User: How does a nanobody grip a site that mixes clustered acidic side chains, which are costly to strip of water, with aromatic and aliphatic patches? The target is a Nudix hydrolase domain-containing protein from Bacillaceae.

Target: MEKWSGSAAICINEYQQVLMVRSKDADLWAVPSGGMEAEETPEQCCIREVKEETGYHVQIIKPLYIKHANINGIQVKTYYFLAQAIGASQGIQDPDQLIEEKAWKFLADILKLNHMYPEDVDLLRFLIGM

Starting nanobody: EVQLQESGGGLVQAGGSLRLSCAASGSTIRRGVVGWYRQAPGKQREVVAVIISGGSINYVDSVKGRFTISRDNAKNTVYLQMNSLKPEDTAVYYCNVLYPGRGGKQEWGKGTLVTVSS

Computed backbone of the complex, before any changes:
Amino acid sequence: MEKWSGSAAICINEYQQVLMVRSKDADLWAVPSGGMEAEETPEQCCIREVKEETGYHVQIIKPLYIKHANINGIQVKTYYFLAQAIGASQGIQDPDQLIEEKAWKFLADILKLNHMYPEDVDLLRFLIGM
Amino acid sequence: EVQLQESGGGLVQAGGSLRLSCAASGSTIRRGVVGWYRQAPGKQREVVAVIISGGSINYVDSVKGRFTISRDNAKNTVYLQMNSLKPEDTAVYYCNVLYPGRGGKQEWGKGTLVTVSS
């Protein structure tokens, strides 16, 4: 089975909020993420997906880890990065029309959200606590 | 929201062919993981064929060489060409689109029945 490869960005601002997105027609939240396009590096994918889903330009601070999952029998590999937003958002420009909302969330809110990937919550708690 | 509509199912004799179509609306499927799944009576839904967002295609072993998945991005449609059909291919066929890193959204079609008679 071929692997799906993509990237996810954990962006934390000076107020210890994490940049998160909500899916259209659902109350499910996640960090910005998406699939690598042809000839993209994981870093390039990460930067592009944050821009599309939130309107922020980011710079990559460092890689964090690679998440492995099996979804519908497909092996999914996601490169997680710590990233920093630069400047103001230019608005959501999601070509797939899958993202309804972006927001900066404090830890207290993150713990109350409905998460698409509940396993990410512990990583977010750890990173915010640093 | 993405909505998926399958068509092209029906009754066919063993050795015959069918072409399934899955038309998507509401969102483009170009960057999704799109695929066909099937569920025979009393069995779990299983993957048949998928197109990964990078363009790679994967088939379950039992259909390799007989089935071909394709995508027409201009029509926002995915197809399954089913040749050399066998009675064991009898199932309800579902299309699915998955966006693993975009909030994890996925959608299923309602299914189309394929019956292969001996």
């Amino acid at each position: 089975m071929e692997k799906w490869s993509g990237s996810a960005a954990i962006c934390i601002n000076e107020y210890q909020q994490v940049l998160m997105v909500r899916s259209k027609d659902a109350d499910l939240w996640a960090v910005p993420s998406g699939g690598m396009e042809a000839e993209e590096t994981p870093e390039q994918c990460c930067i592009r997906e944050v821009k599309e889903e939130t309107g922020y330009h980011v710079q990559i601070i460092k890689p964090l880890y690679i998440k492995h999952a099996n979804i519908n029998g497909i092996q999914v590999k996601t490169y997680y990065f710590l990233a920093q937003a630069i400047g103001a958002s230019q608005g959501i420009q999601d070509p797939d029309q899958l993202i309804e909302e972006k927001a900066w969330k404090f830890l207290a809110d993150i713990l109350k959200l409905n998460h698409m990937y509940p396993e990410d919550v512990d990583l977010l708690r750890f990173l915010i606590g640093m | 929201e993405v909505q998926l509509q399958e068509s092209g199912g029906g009754l066919v004799q063993a050795g015959g062919s069918l072409r399934l179509s899955c038309a998507a609306s509401g969102s483009t499927i170009r960057r999704g993981v799109v695929g066909w799944y099937r569920q025979a009576p009393g069995k779990q839904r299983e993957v048949v064929a998928v197109i990964i967002s990078g363009g790679s295609i994967n088939y379950v072993d039992s259909v390799k060489g007989r089935f071909t998945i394709s995508r027409d991005n201009a029509k926002n449609t995915v197809y399954l060409q089913m040749n050399s059909l066998k009675p064991e291919d009898t199932a309800v066929y579902y299309c699915n689109v998955l966006y693993p890193g975009r909030g994890g959204k996925q959608e299923w079609g309602k299914g189309t029945l394929v019956t292969v008679s001996s």

Advisor: All structures and effects of edits here are computed predictions, not measurements. Numbering runs sequentially along each chain, without an antibody scheme. Initially, binder R31 in CDR1 forms salt bridges with target E37 and E52, and binder R102 in CDR3 with target E49, E52, D94 and D96. Binder V33, I52 and P100 lie against target W4. Each mutant is compared with the parent, the best design so far.

User: Is G103R bad news for binding?

Advisor: Yes, predicted binding weakens. This CDR3 glycine grazes target S23, M116 and Y117, whereas the mutant has no reliable placement. Arginine may be too long for the space.

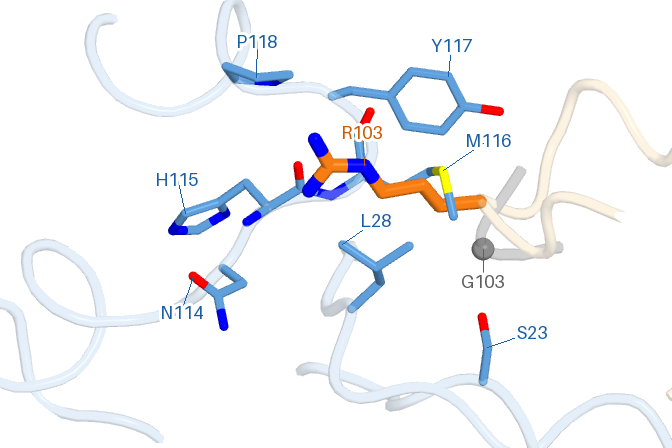
G103R overlaid on the parent's pose, old side chain gray and new orange, with target S23, M116 and Y117 among the blue residues. Only one of the repeated predictions is pictured each time, with dashes for its possible hydrogen bonds; a bond that most other predictions lack is treated as absent in the text.

User: Which way does I57V move binding?

Advisor: Neither way, by prediction, so the parent stays. Neither side chain at this CDR2 position makes steady contact with the target.

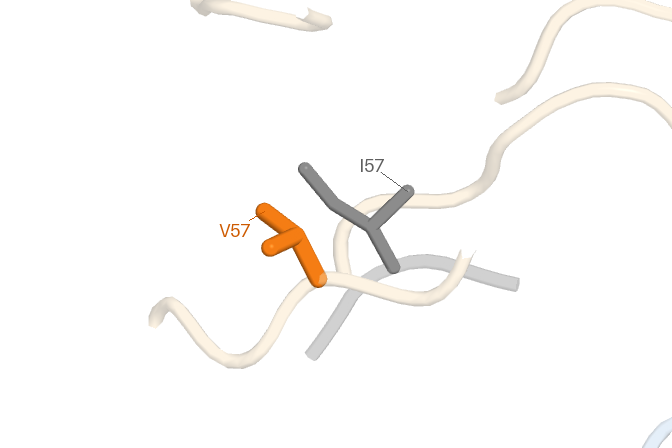
I57V, with no target residue near enough to draw.

User: G104D: keep or toss?

Advisor: Either, as predicted binding is about the same; glycine stays. It brushes target M116 and Y117, while aspartate rests on target I71 and hydrogen-bonds to Y117. These added CDR3 contacts bring no evident gain.

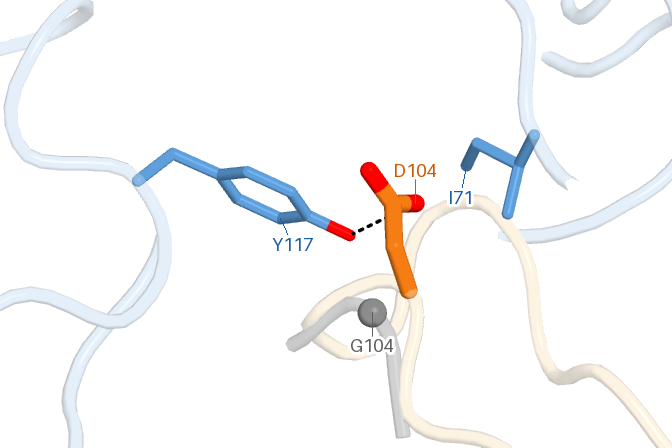
G104D near target I71 and Y117, with the parent overlaid on the new pose.

User: Is S53N with G54A an improvement over the parent?

Advisor: Yes, a predicted improvement, and both CDR2 edits carry forward. Serine hydrogen-bonds to target W4; asparagine instead lies against it and hydrogen-bonds to the target backbone at S5 and M36. Alanine grazes target E2, where glycine has no steady contact. The pose also shifts, and neither edit can be credited alone.

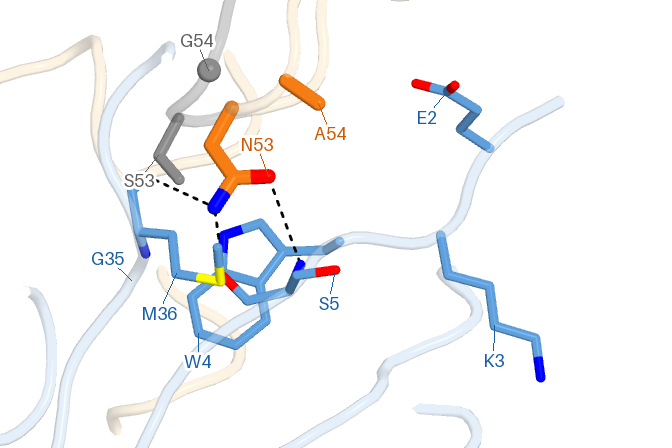
S53N and G54A near target E2, W4, S5 and M36.

User: Is G32A with N53T bad news?

Advisor: No, neither good nor bad in the prediction, so the parent stands. Binder position 32 loses a light touch on target W4. Threonine only brushes that ring and lacks asparagine's backbone hydrogen bonds. Those bonds seem dispensable, perhaps because packing returns elsewhere, including binder I52 on target W4.

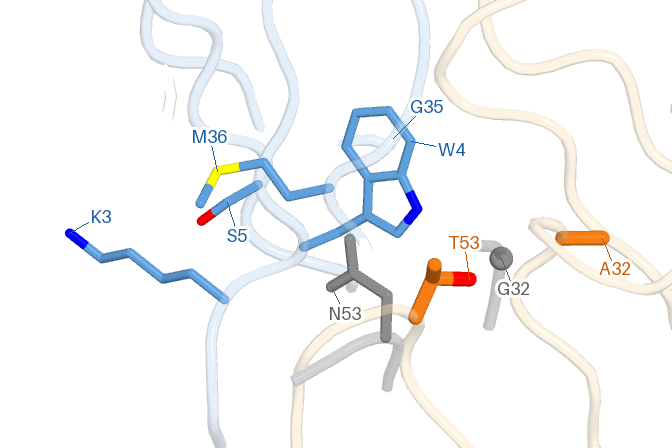
G32A and N53T near target W4, S5 and M36.

User: In which direction does L98I with P100A take binding?

Advisor: Sharply downward, as modelled. In the parent's CDR3, L98 contacts target N72 and I74, while P100 sits against target W4 and V76 and bonds through its backbone to Y117. The mutant has no dependable pose. Proline's rigidity or leucine's shape may matter, but their effects are not separated.

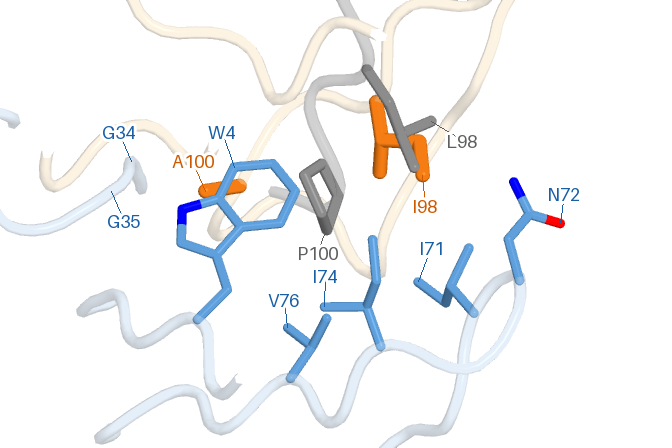
L98I and P100A near target W4, N72, I74 and V76.

User: Keep or toss S56Y with G104S?

Advisor: Toss; predicted binding is far worse. Binder S56 hydrogen-bonds to target E2, and the binder's G104 backbone to target N72. The mutant cannot be placed confidently. Tyrosine may be too bulky for that CDR2 contact, though either edit could be responsible.

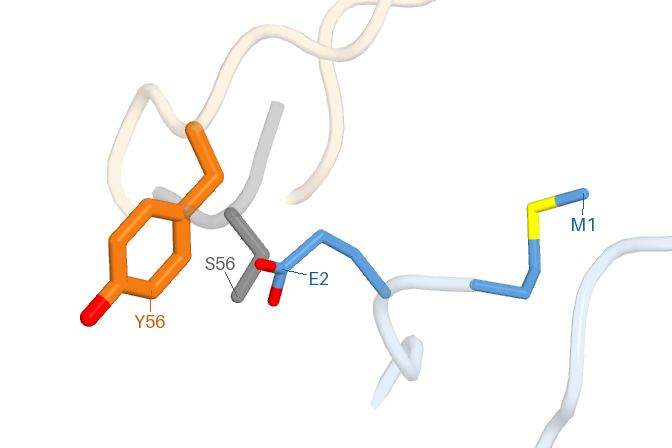
S56Y near target M1 and E2.

User: Does T28Y with R31W improve on the parent?

Advisor: No, it is a large predicted step backward. Binder T28 hydrogen-bonds to target D96, and binder R31 pairs with target E37, E49, E52 and D96. No convincing pose emerges with the two aromatics, plausibly because tryptophan offers this acidic cluster no countercharge, although tyrosine may contribute.

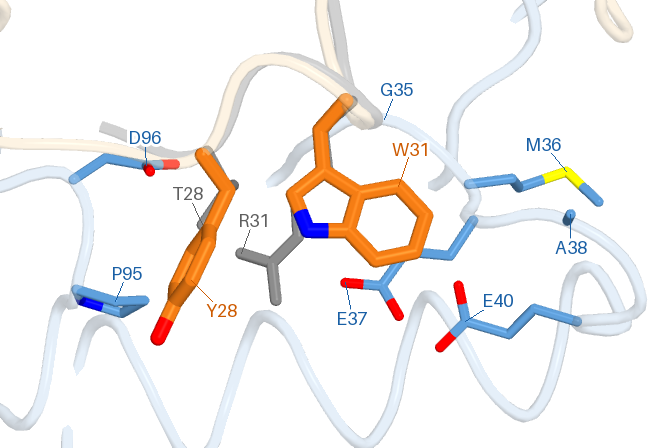
T28Y and R31W overlaid on the parent's pose near target E37, P95 and D96.

User: Is G32A with L98F bad news?

Advisor: Yes, binding is expected to weaken. Binder G32 grazes target W4 and binder L98 meets target N72 and I74; the mutant's placement is uncertain. Since G32A is tolerated alongside N53T, suspicion falls on the larger phenylalanine.

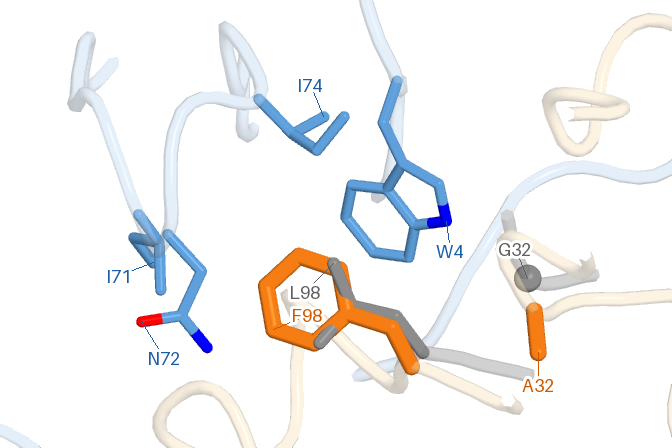
G32A and L98F near target W4, I71, N72 and I74.

User: Which way does binding go with G103P?

Advisor: Strongly upward in the prediction, making this the parent. Glycine offers a backbone hydrogen bond to target Y117. In a shifted pose, proline nestles among target V21, R22, S23, L28, W29, A30, I99 and M116. Its compact ring probably fills a largely nonpolar pocket unsuited to arginine, and may stiffen CDR3.

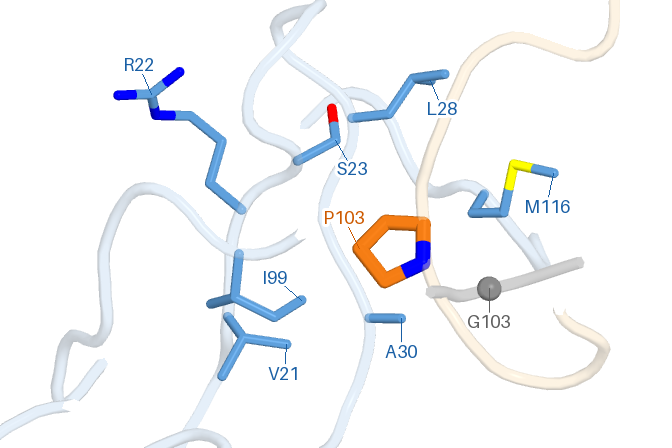
G103P near target V21, S23, L28, A30 and I99, with the earlier binder overlaid on the new pose.

User: P100F with G101A: keep or toss?

Advisor: Toss; modelled binding falls steeply. Binder P100 rests on target W4 and V76, and the binder's G101 backbone hydrogen-bonds to target S33 and Y117. The mutant lacks a trustworthy pose, suggesting that this stretch cannot take one or both enlargements.

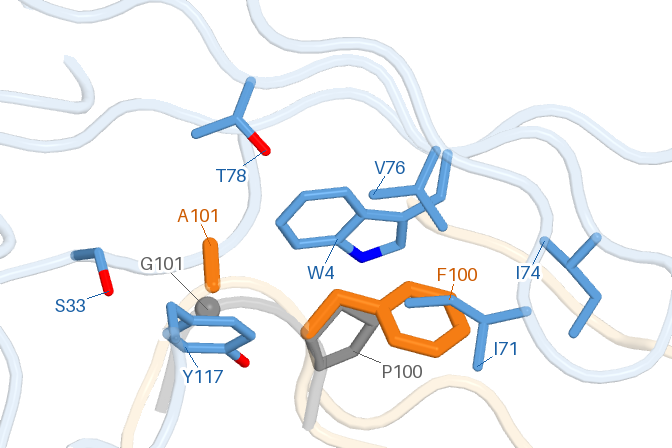
P100F and G101A near target W4, S33, V76 and Y117.

User: Is Y99M an improvement?

Advisor: No, predicted binding takes a large step backward. This CDR3 tyrosine lies against target D96 and target L98, and with methionine the pose is unresolved. A flexible chain may be a poor substitute for the broad, rigid ring.

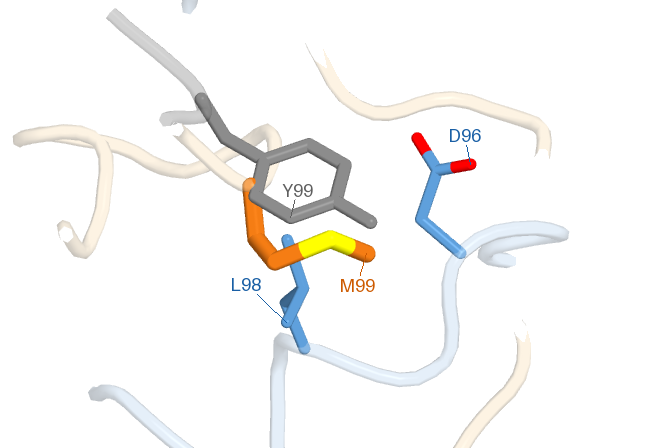
Y99M overlaid on the parent's pose near target D96 and L98.

User: Does P103A spell bad news?

Advisor: Yes, computed binding declines. Alanine only skims target S23, M116 and Y117, giving up proline's extensive packing. That supports the idea that the ring's fit matters.

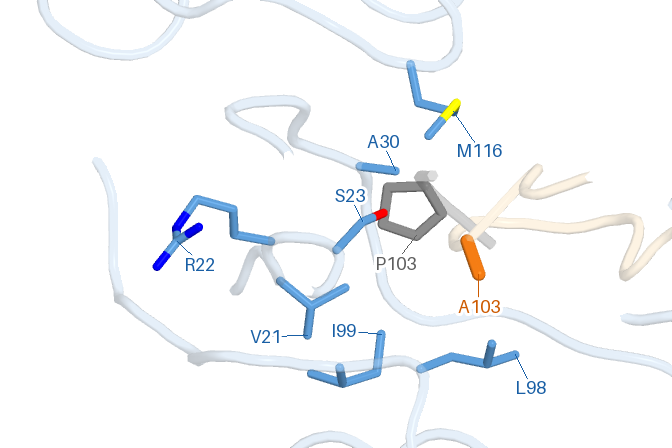
P103A near target V21, S23, A30, I99 and M116.

User: In which direction does G104S with Q106S move binding?

Advisor: Upward, by prediction, and both edits carry forward. Glycine brushes target S23, L28 and M116; its replacement brushes target L98 and M116. Binder position 106 loses its faint contact with target M116. The benefit may be indirect: the binder's P103 backbone gains a hydrogen bond to target S23, and binder K105 settles against target L28 and M116. Neither edit is isolated, but S56Y now looks the likelier culprit in the earlier pairing with G104S.

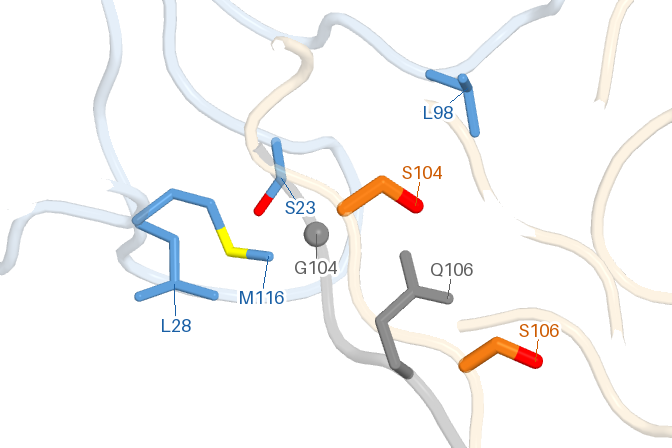
G104S and Q106S near target S23, L28, L98 and M116.

User: Keep or toss G101Y with P103L?

Advisor: Toss; expected binding is much worse. Binder G101 bonds to target S33 and Y117, and binder P103 fills the pocket around target V21 and A30. The mutant has no reliable placement, perhaps because the larger side chains crowd or reshape the loop.

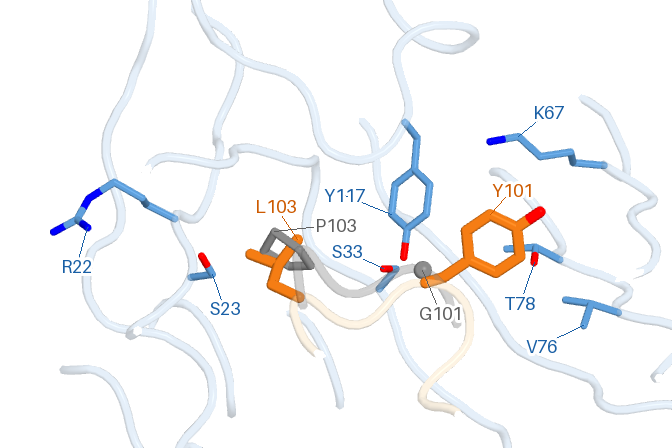
G101Y and P103L near target R22, S23, S33 and Y117.

User: Which design is best overall, and what does this target want?

Advisor: The best carries S53N, G54A, G103P, G104S and Q106S. It has a confidently modelled interface and is predicted to bind far better than the start.

Final nanobody: EVQLQESGGGLVQAGGSLRLSCAASGSTIRRGVVGWYRQAPGKQREVVAVIINAGSINYVDSVKGRFTISRDNAKNTVYLQMNSLKPEDTAVYYCNVLYPGRPSKSEWGKGTLVTVSS

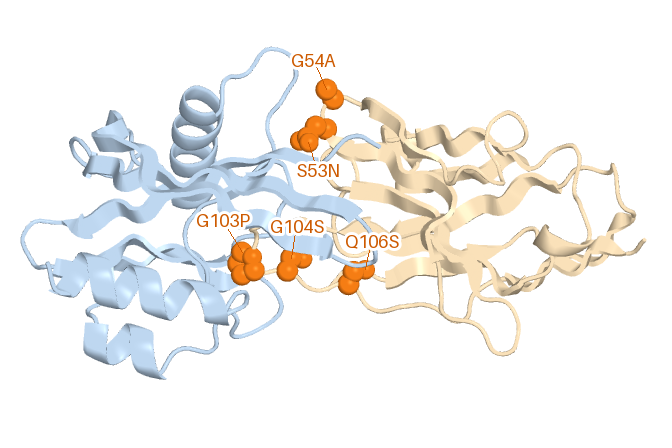
The final complex, target pale blue and binder pale orange, with side chains that differ from the start as orange spheres.

The predictions favor a closely fitted CDR3: leucine at binder position 98, tyrosine at 99, proline at 100, glycine at 101 for its backbone bonds, and above all proline at 103 in the nonpolar pocket. Binder R31 and R102 supply positive charge to the acidic cluster, though R31 is edited only in a pair and R102 never. The predictions also favor binder N53 with A54 beside target W4, and serines at binder 104 and 106, each supported only as a pair. They disfavor arginine or alanine at 103, methionine at 99, and the paired edits that put aromatics at 28 and 31, 56, 98, 100 or 101.